Student: The target is an ABM domain-containing protein from Acidothermus, and its site is mostly helical.

Target sequence: MWEARIHRGQLDEFCVWVRDAAWPQYRAAPGFCGGELYRSDEQSRAVVVSRWTDADALADGNNWFDLGAERFCAGDAKAWEFTVVPVE

Starting minibinder: MTDREAEAIILKVVGNKNLSADDIRRGISALREMIEIVPEKEREVYRRLLRSFEDALRAFERNPADAERIKEELRASIRAFLNVRDALRQ

Modelled complex:
Amino acid sequence: MWEARIHRGQLDEFCVWVRDAAWPQYRAAPGFCGGELYRSDEQSRAVVVSRWTDADALADGNNWFDLGAERFCAGDAKAWEFTVVPVE
Amino acid sequence: MTDREAEAIILKVVGNKNLSADDIRRGISALREMIEIVPEKEREVYRRLLRSFEDALRAFERNPADAERIKEELRASIRAFLNVRDALRQ
């Protein structure tokens, strides 16, 4: 999970960048299992969730996103890794 | 080639776990293509990044053990490129 405050007025452009530049790379990356982009207009924040088959796939497939997103961020981005807990 | 497609190619070079000469060459090819189609005011910033990629390829082929240093220098060059190019478009 990646989360950041986006410069006021750039939230739309950030979301377009995620859709058009970042997501094609995710779709082509080995071990990518899908994800979502969320936005809050009120807080000028975005969240990107990406799911991967394992930690190595994540490390190999997602280590460029911070550099590509950096110019949009009004402050430091936060990234968190989670393990899926089944709730059957 | 679109500008977002070229951006994806150059970001992938430093995003892959292992630096790859083939990935650097793909970045060089994308940058050369973009130089021919971007507005005149943007051409110099694309040429600067192209030189950085060419230098990175030479350095990597000479000494692959330098891969991490080369990646950090490329990351810095890409960061500068993205900031200047986006500023030119405002």
């Amino acid at each position: 999970m990646w989360e950041a405050r986006i410069h006021r007025g750039q939230l739309d452009e950030f979301c377009v960048w995620v859709r058009d530049a970042a997501w094609p790379q995710y779709r082509a990356a080995p071990g990518f299992c899908g994800g979502e982009l969320y936005r809050s207009d009120e807080q000028s924040r975005a969240v990107v969730v990406s799911r991967w088959t394992d930690a190595d796939a994540l490390a190999d497939g997602n280590n460029w996103f911070d550099l590509g997103a950096e110019r949009f961020c009004a402050g430091d981005a936060k990234a968190w890794e989670f393990t899926v807990v089944p709730v059957e | 080639m679109t500008d977002r497609e070229a951006e994806a190619i150059i970001l992938k070079v430093v995003g892959n776990k292992n630096l790859s000469a083939d990935d650097i060459r793909r970045g060089i090819s994308a940058l050369r293509e973009m130089i021919e189609i971007v507005p005149e005011k943007e051409r110099e910033v694309y040429r600067r990044l192209l030189r950085s990629f060419e230098d990175a390829l030479r350095a990597f082929e000479r000494n692959p053990a330098d891969a991490e240093r080369i990646k950090e220098e490329l990351r810095a060059s890409i960061r500068a490129f993205l900031n200047v190019r986006d500023a030119l478009r405002q």

How do they meet?

Tutor: Binder helix 1 lies against target W17, D20, A21, Q25, L67 and G68, while helix 4 meets target L67, E70 and R71. All structures and effects on binding here come from computation, not experiment. Each step mutates the parent, the best design so far.

Student: Binder E7 hydrogen-bonds to target W17 and forms a salt bridge with target R71, which binder L82 also touches. Is E7F+L82R likely to make the binder stickier?

Tutor: No, likely less sticky, so the parent stays. No reliable bound arrangement emerges. Losing the acid and adding a positive charge near target R71 could each hurt.

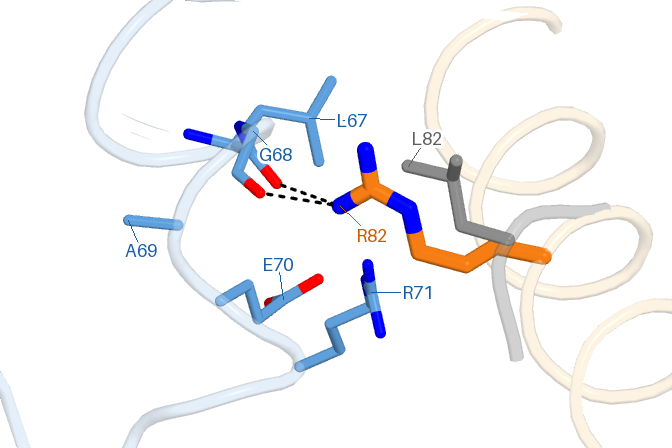
L82R near target L67, E70 and R71, with the old side chain gray, the new one orange and target residues blue. Here and below, any dashes link polar atoms that lie close in one sampled model; the text goes by what most predictions agree on, which may be fewer bonds.

Student: Binder A8 touches target Q25 and makes a backbone hydrogen bond to it; loop residue N16 only grazes target D60 and N63. After A8G+N16R, does the binder attach better?

Tutor: Yes, it is predicted to attach better, and becomes the parent. G8 hardly reaches the target, while R16 forms a salt bridge with target D60. Binder R4, E7 and L11 gain packing on target V16, W17 and W64 respectively, though G15 loses its hydrogen bond to target N63. Helix 1 may settle differently, but neither mutation can be credited alone.

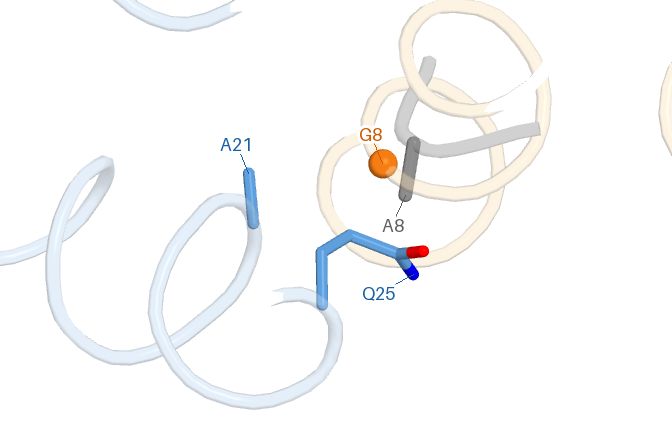
A8G beside target A21 and Q25.

Student: In the binder's loop, K17 makes a backbone hydrogen bond to target D60. Is binding worse or better with K17R?

Tutor: Neither; predicted binding is unchanged, and K17 stays. R17 forms a salt bridge with target D56, perhaps too exposed to water to add much.

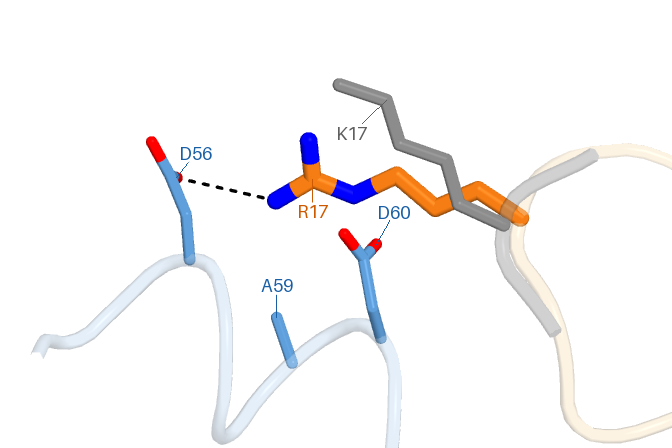
K17R with target D56, A59 and D60.

Student: On helix 4, D86 forms a salt bridge with target R71. Is D86L expected to keep, gain or lose binding?

Tutor: Likely to keep it; the parent stays. L86 packs against target R71, and binder R4 gains a salt bridge with target D20, which may together offset the lost charge pair.

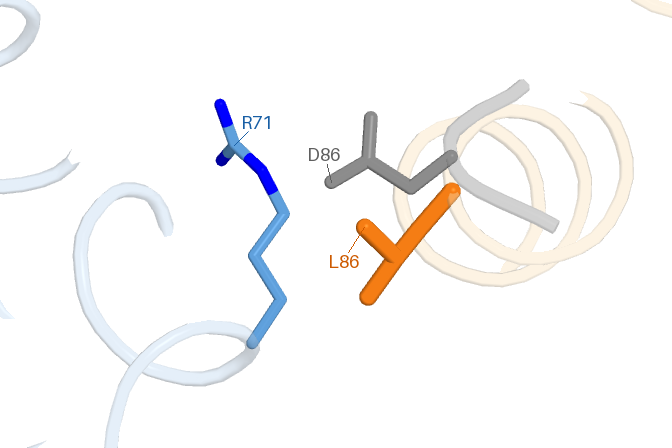
D86L beside target R71.

Student: Binder R4 rests on target V16, D20 and A21, and L82 on target R71. R4E+L82R: keep or toss?

Tutor: Toss; predicted binding worsens greatly, and the binder cannot be placed with confidence. E4 may repel target D20, and R82 target R71. Both variants containing L82R fare worse, but neither isolates it.

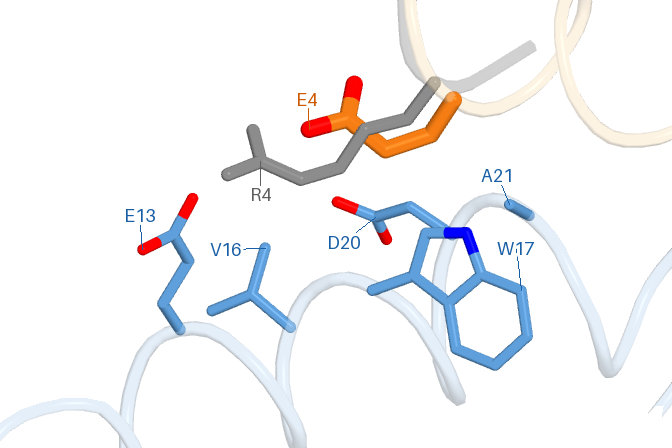
R4E near target V16, D20 and A21.

Student: Binder R16 pairs with target D60. I need a binder at least as good as the parent. Does R16S clear that bar?

Tutor: Yes, it is predicted to match the parent, which is retained. S16 scarcely reaches target D60, binder K17 loses its hydrogen bond there, and E7 its packing on target W17. The R16 salt bridge therefore looks dispensable.

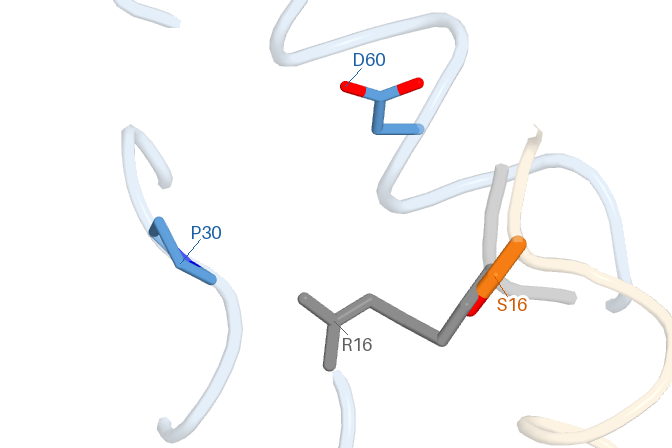
R16S with target P30 and D60.

Student: On helix 1, K12 lies against target Q25. Is K12F likely to make the binder stickier?

Tutor: Yes, likely stickier, and it is carried forward. F12 touches both Q25 and W64 of the target. An aromatic ring probably covers that tryptophan's nonpolar surface better than a flexible, charged lysine can.

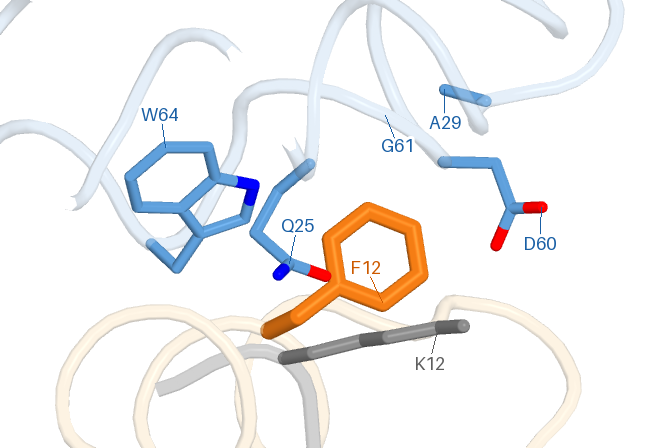
K12F near target Q25, A29 and W64.

Student: Binder E7 bonds with target W17 and R71; R79 touches target L67 and forms a salt bridge with target E70. Does the binder attach better after E7Q+R79L?

Tutor: No, it is predicted to attach far less well, so both are dropped. Q7 keeps the hydrogen bond to target W17 and L79 still touches target L67, but both salt bridges vanish. Binder L11 also loses target W64, and I78 loses target L67. The missing charges probably matter, in unknown shares.

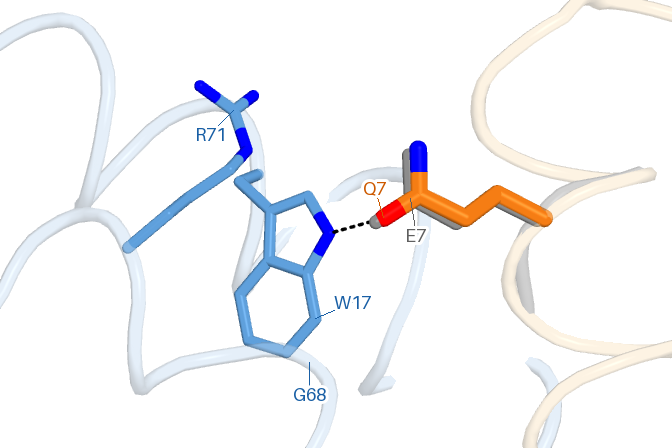
E7Q with target W17, G68 and R71.

Student: Binder F12 sits on target Q25 and W64. Is binding worse or better with F12L?

Tutor: Neither; computed binding is about the same, and F12 stays. L12 only brushes those residues, so contacts don't explain the tie. Nonpolar character may count for more than the ring itself.

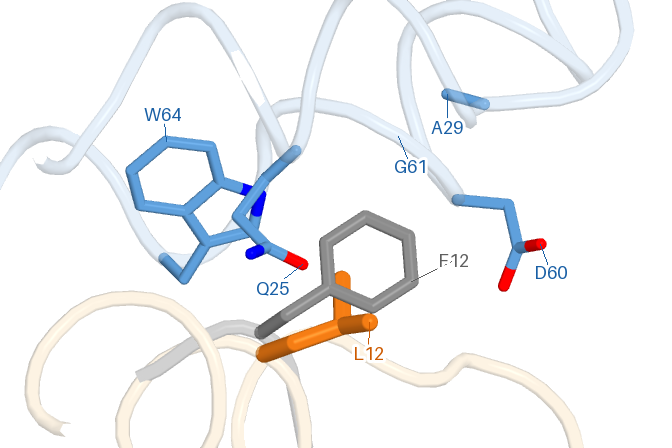
F12L near target Q25, A29 and W64.

Student: Binder E7 engages target W17 and R71, and F12 covers target Q25 and W64. Should E7I+F12H keep, gain or lose binding?

Tutor: It is likely to lose a great deal, and is discarded. There is no dependable model of the complex. Isoleucine cannot make glutamate's polar bonds, and histidine is more polar than phenylalanine; either could contribute.

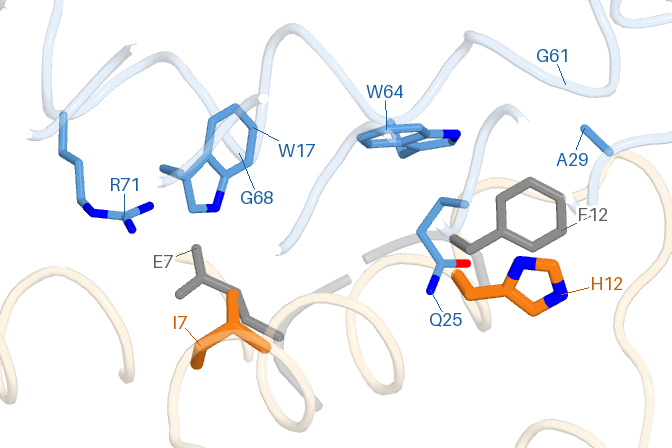
E7I+F12H with target W17, Q25, W64 and R71.

Student: E7K alone changes that same partner of target W17 and R71. Keep or toss, binding-wise?

Tutor: Toss; predicted binding falls sharply, leaving the binder's placement uncertain. This isolates position 7: lysine probably repels target R71, and cannot accept a hydrogen bond from target W17. A need for the acid fits the phenylalanine, glutamine and isoleucine variants too.

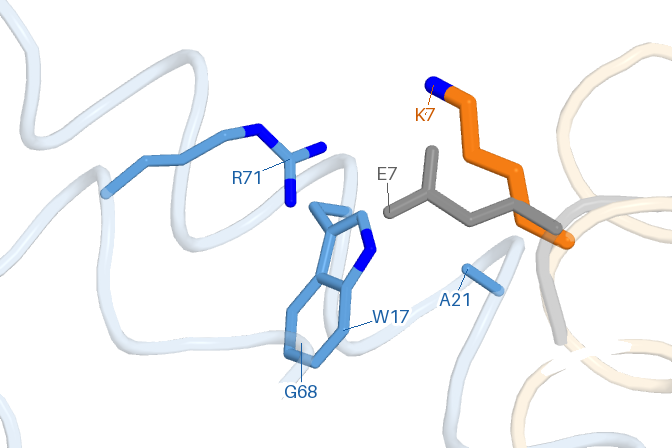
E7K laid onto the parent's pose, near target W17 and R71.

Student: Binder R4 touches target V16, D20 and A21, with a salt bridge to that aspartate. Does R4Y at least equal the parent?

Tutor: Yes, it surpasses the parent in predicted binding and replaces it. Y4 keeps that packing, adds target E13 and W17, and hydrogen-bonds to E13. The ring's broader coverage and its hydroxyl apparently outweigh the lost salt bridge.

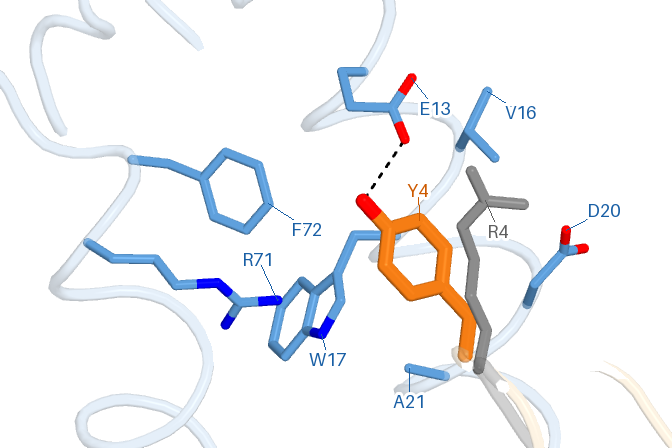
R4Y among target E13, V16, W17, D20 and A21.

Student: Binder T2, in the opening loop, has no lasting contact with the target. Is T2S likely to make the binder stickier?

Tutor: No, likely unchanged, so T2 stays. S2 has none either, presumably lying too far away to matter.

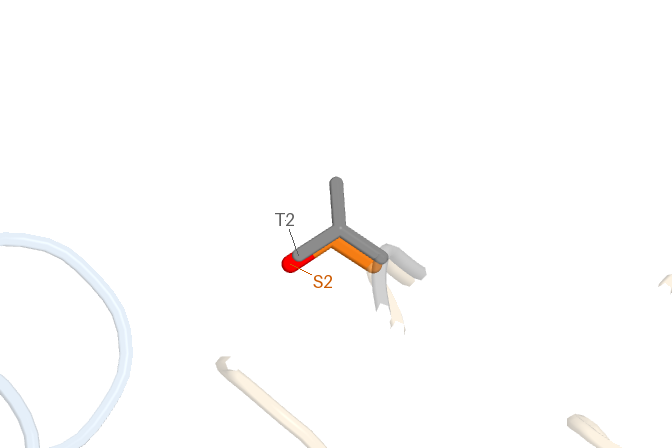
T2S, with no target residue close enough to draw.

Student: Binder Y4 covers the target patch from E13 to A21, while R85 on helix 4 sits near the like charge of target R71. Does the binder attach better after Y4T+R85Y?

Tutor: No, it is modelled as attaching far less well, and the parent stands. T4 retains target W17, D20 and A21 but loses E13 and V16. Y85 makes no stable contact, while binder K17 gains a salt bridge with target D56. Losing the ring at position 4 plausibly outweighs any relief from repulsion, though the mutations aren't separated.

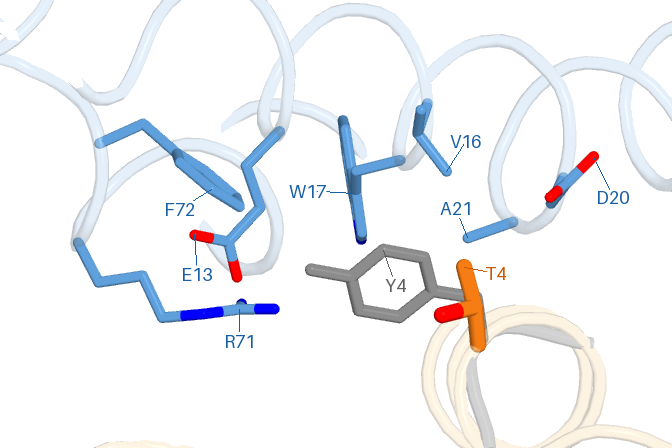
Y4T among target E13, V16, W17, D20 and A21.

Student: On helix 4, I78 touches target L67 and D86 pairs with target R71. Is binding worse or better with I78V+D86E?

Tutor: Better, by prediction, and both are carried forward. V78 still touches target L67. E86 keeps the salt bridge and also packs against target R71, which binder L82 no longer does. Glutamate's extra reach may help, but so might the smaller valine.

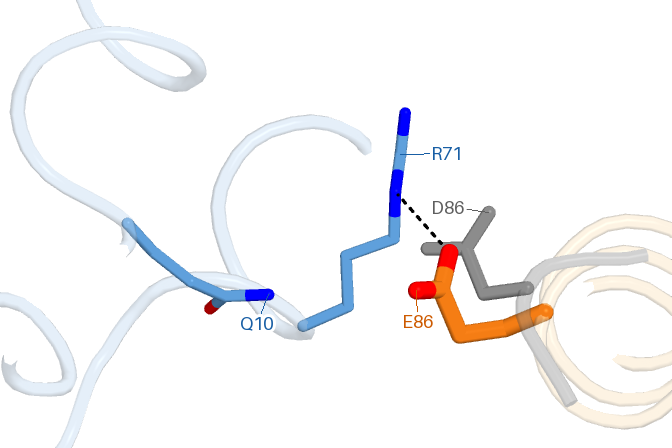
D86E with target Q10 and R71.

Student: On helix 1, L11 nestles against target W64, L67 and G68. Is L11Y expected to keep, gain or lose binding?

Tutor: Likely to lose heavily, so L11 stays. Y11 keeps those contacts, reaches target W17 and hydrogen-bonds to target R71. However, binder R75 loses its hydrogen bond to the target's N63 backbone, V78 its packing on target L67, and E86 its salt bridge with target R71. The larger ring probably displaces helix 4.

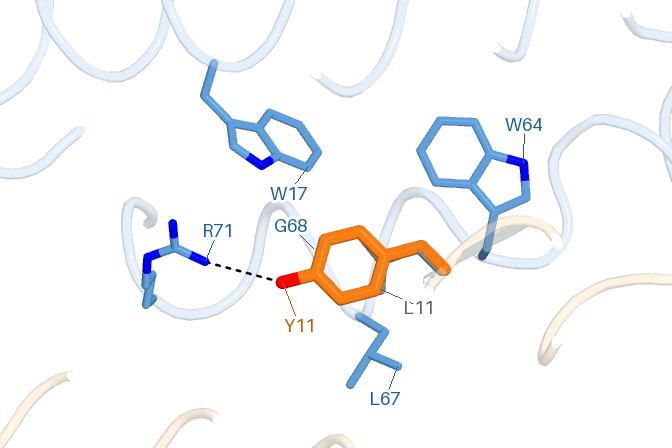
L11Y among target W17, W64, L67, G68 and R71.

Student: Binder K17 now has a salt bridge with target D56, plus packing and a backbone hydrogen bond to target D60. K17R on this parent: keep or toss?

Tutor: Either; predicted binding is unaffected, and K17 stays. R17 makes the same contacts, suggesting that either positive side chain serves.

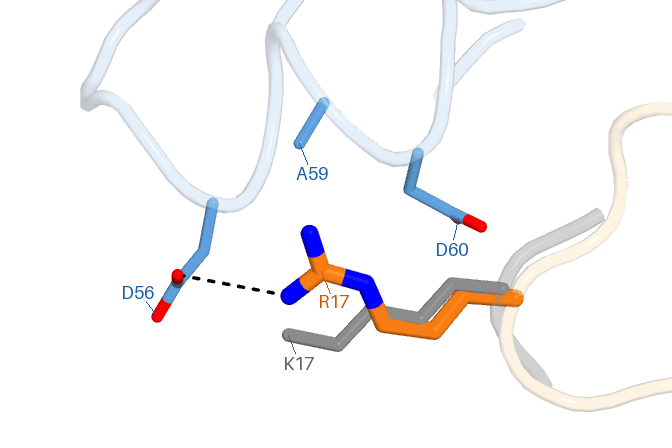
K17R beside target D56, A59 and D60.

Student: Which design is best overall?

Tutor: The one carrying R4Y+A8G+K12F+N16R+I78V+D86E. It is predicted to bind far better than the start, with a confidently modelled interface.

Final sequence: MTDYEAEGIILFVVGRKNLSADDIRRGISALREMIEIVPEKEREVYRRLLRSFEDALRAFERNPADAERIKEELRASVRAFLNVREALRQ

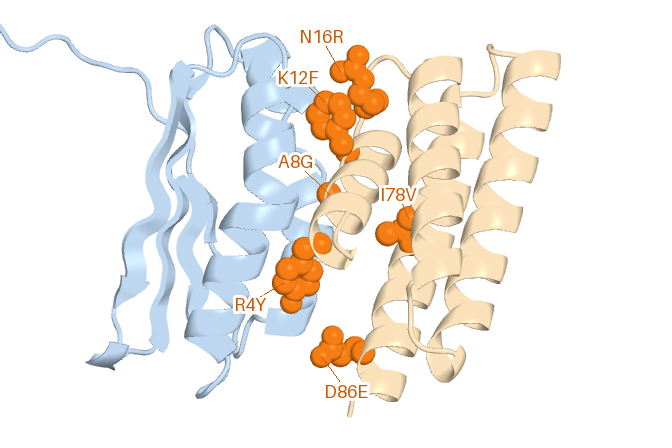
The final complex, target pale blue and binder pale orange, with side chains that differ from the start as orange spheres.

Student: What does this target want from a binder?

Tutor: On helix 1, the predictions favor tyrosine at 4 for the patch around target E13 and W17, glutamate at 7 for target W17 and R71, leucine at 11 for target W64 and L67, and phenylalanine or leucine at 12. On helix 4, they favor R75, V78 and R79 around target L67, with R79 pairing with target E70 and E86 with target R71. Binder positions 2, 16, 17 and 86 tolerate some change.

They argue against replacing binder E7 or crowding position 11 with tyrosine. Less certainly, since these come in paired mutations, they disfavor a small or acidic residue at 4, leucine at 79 and arginine at 82.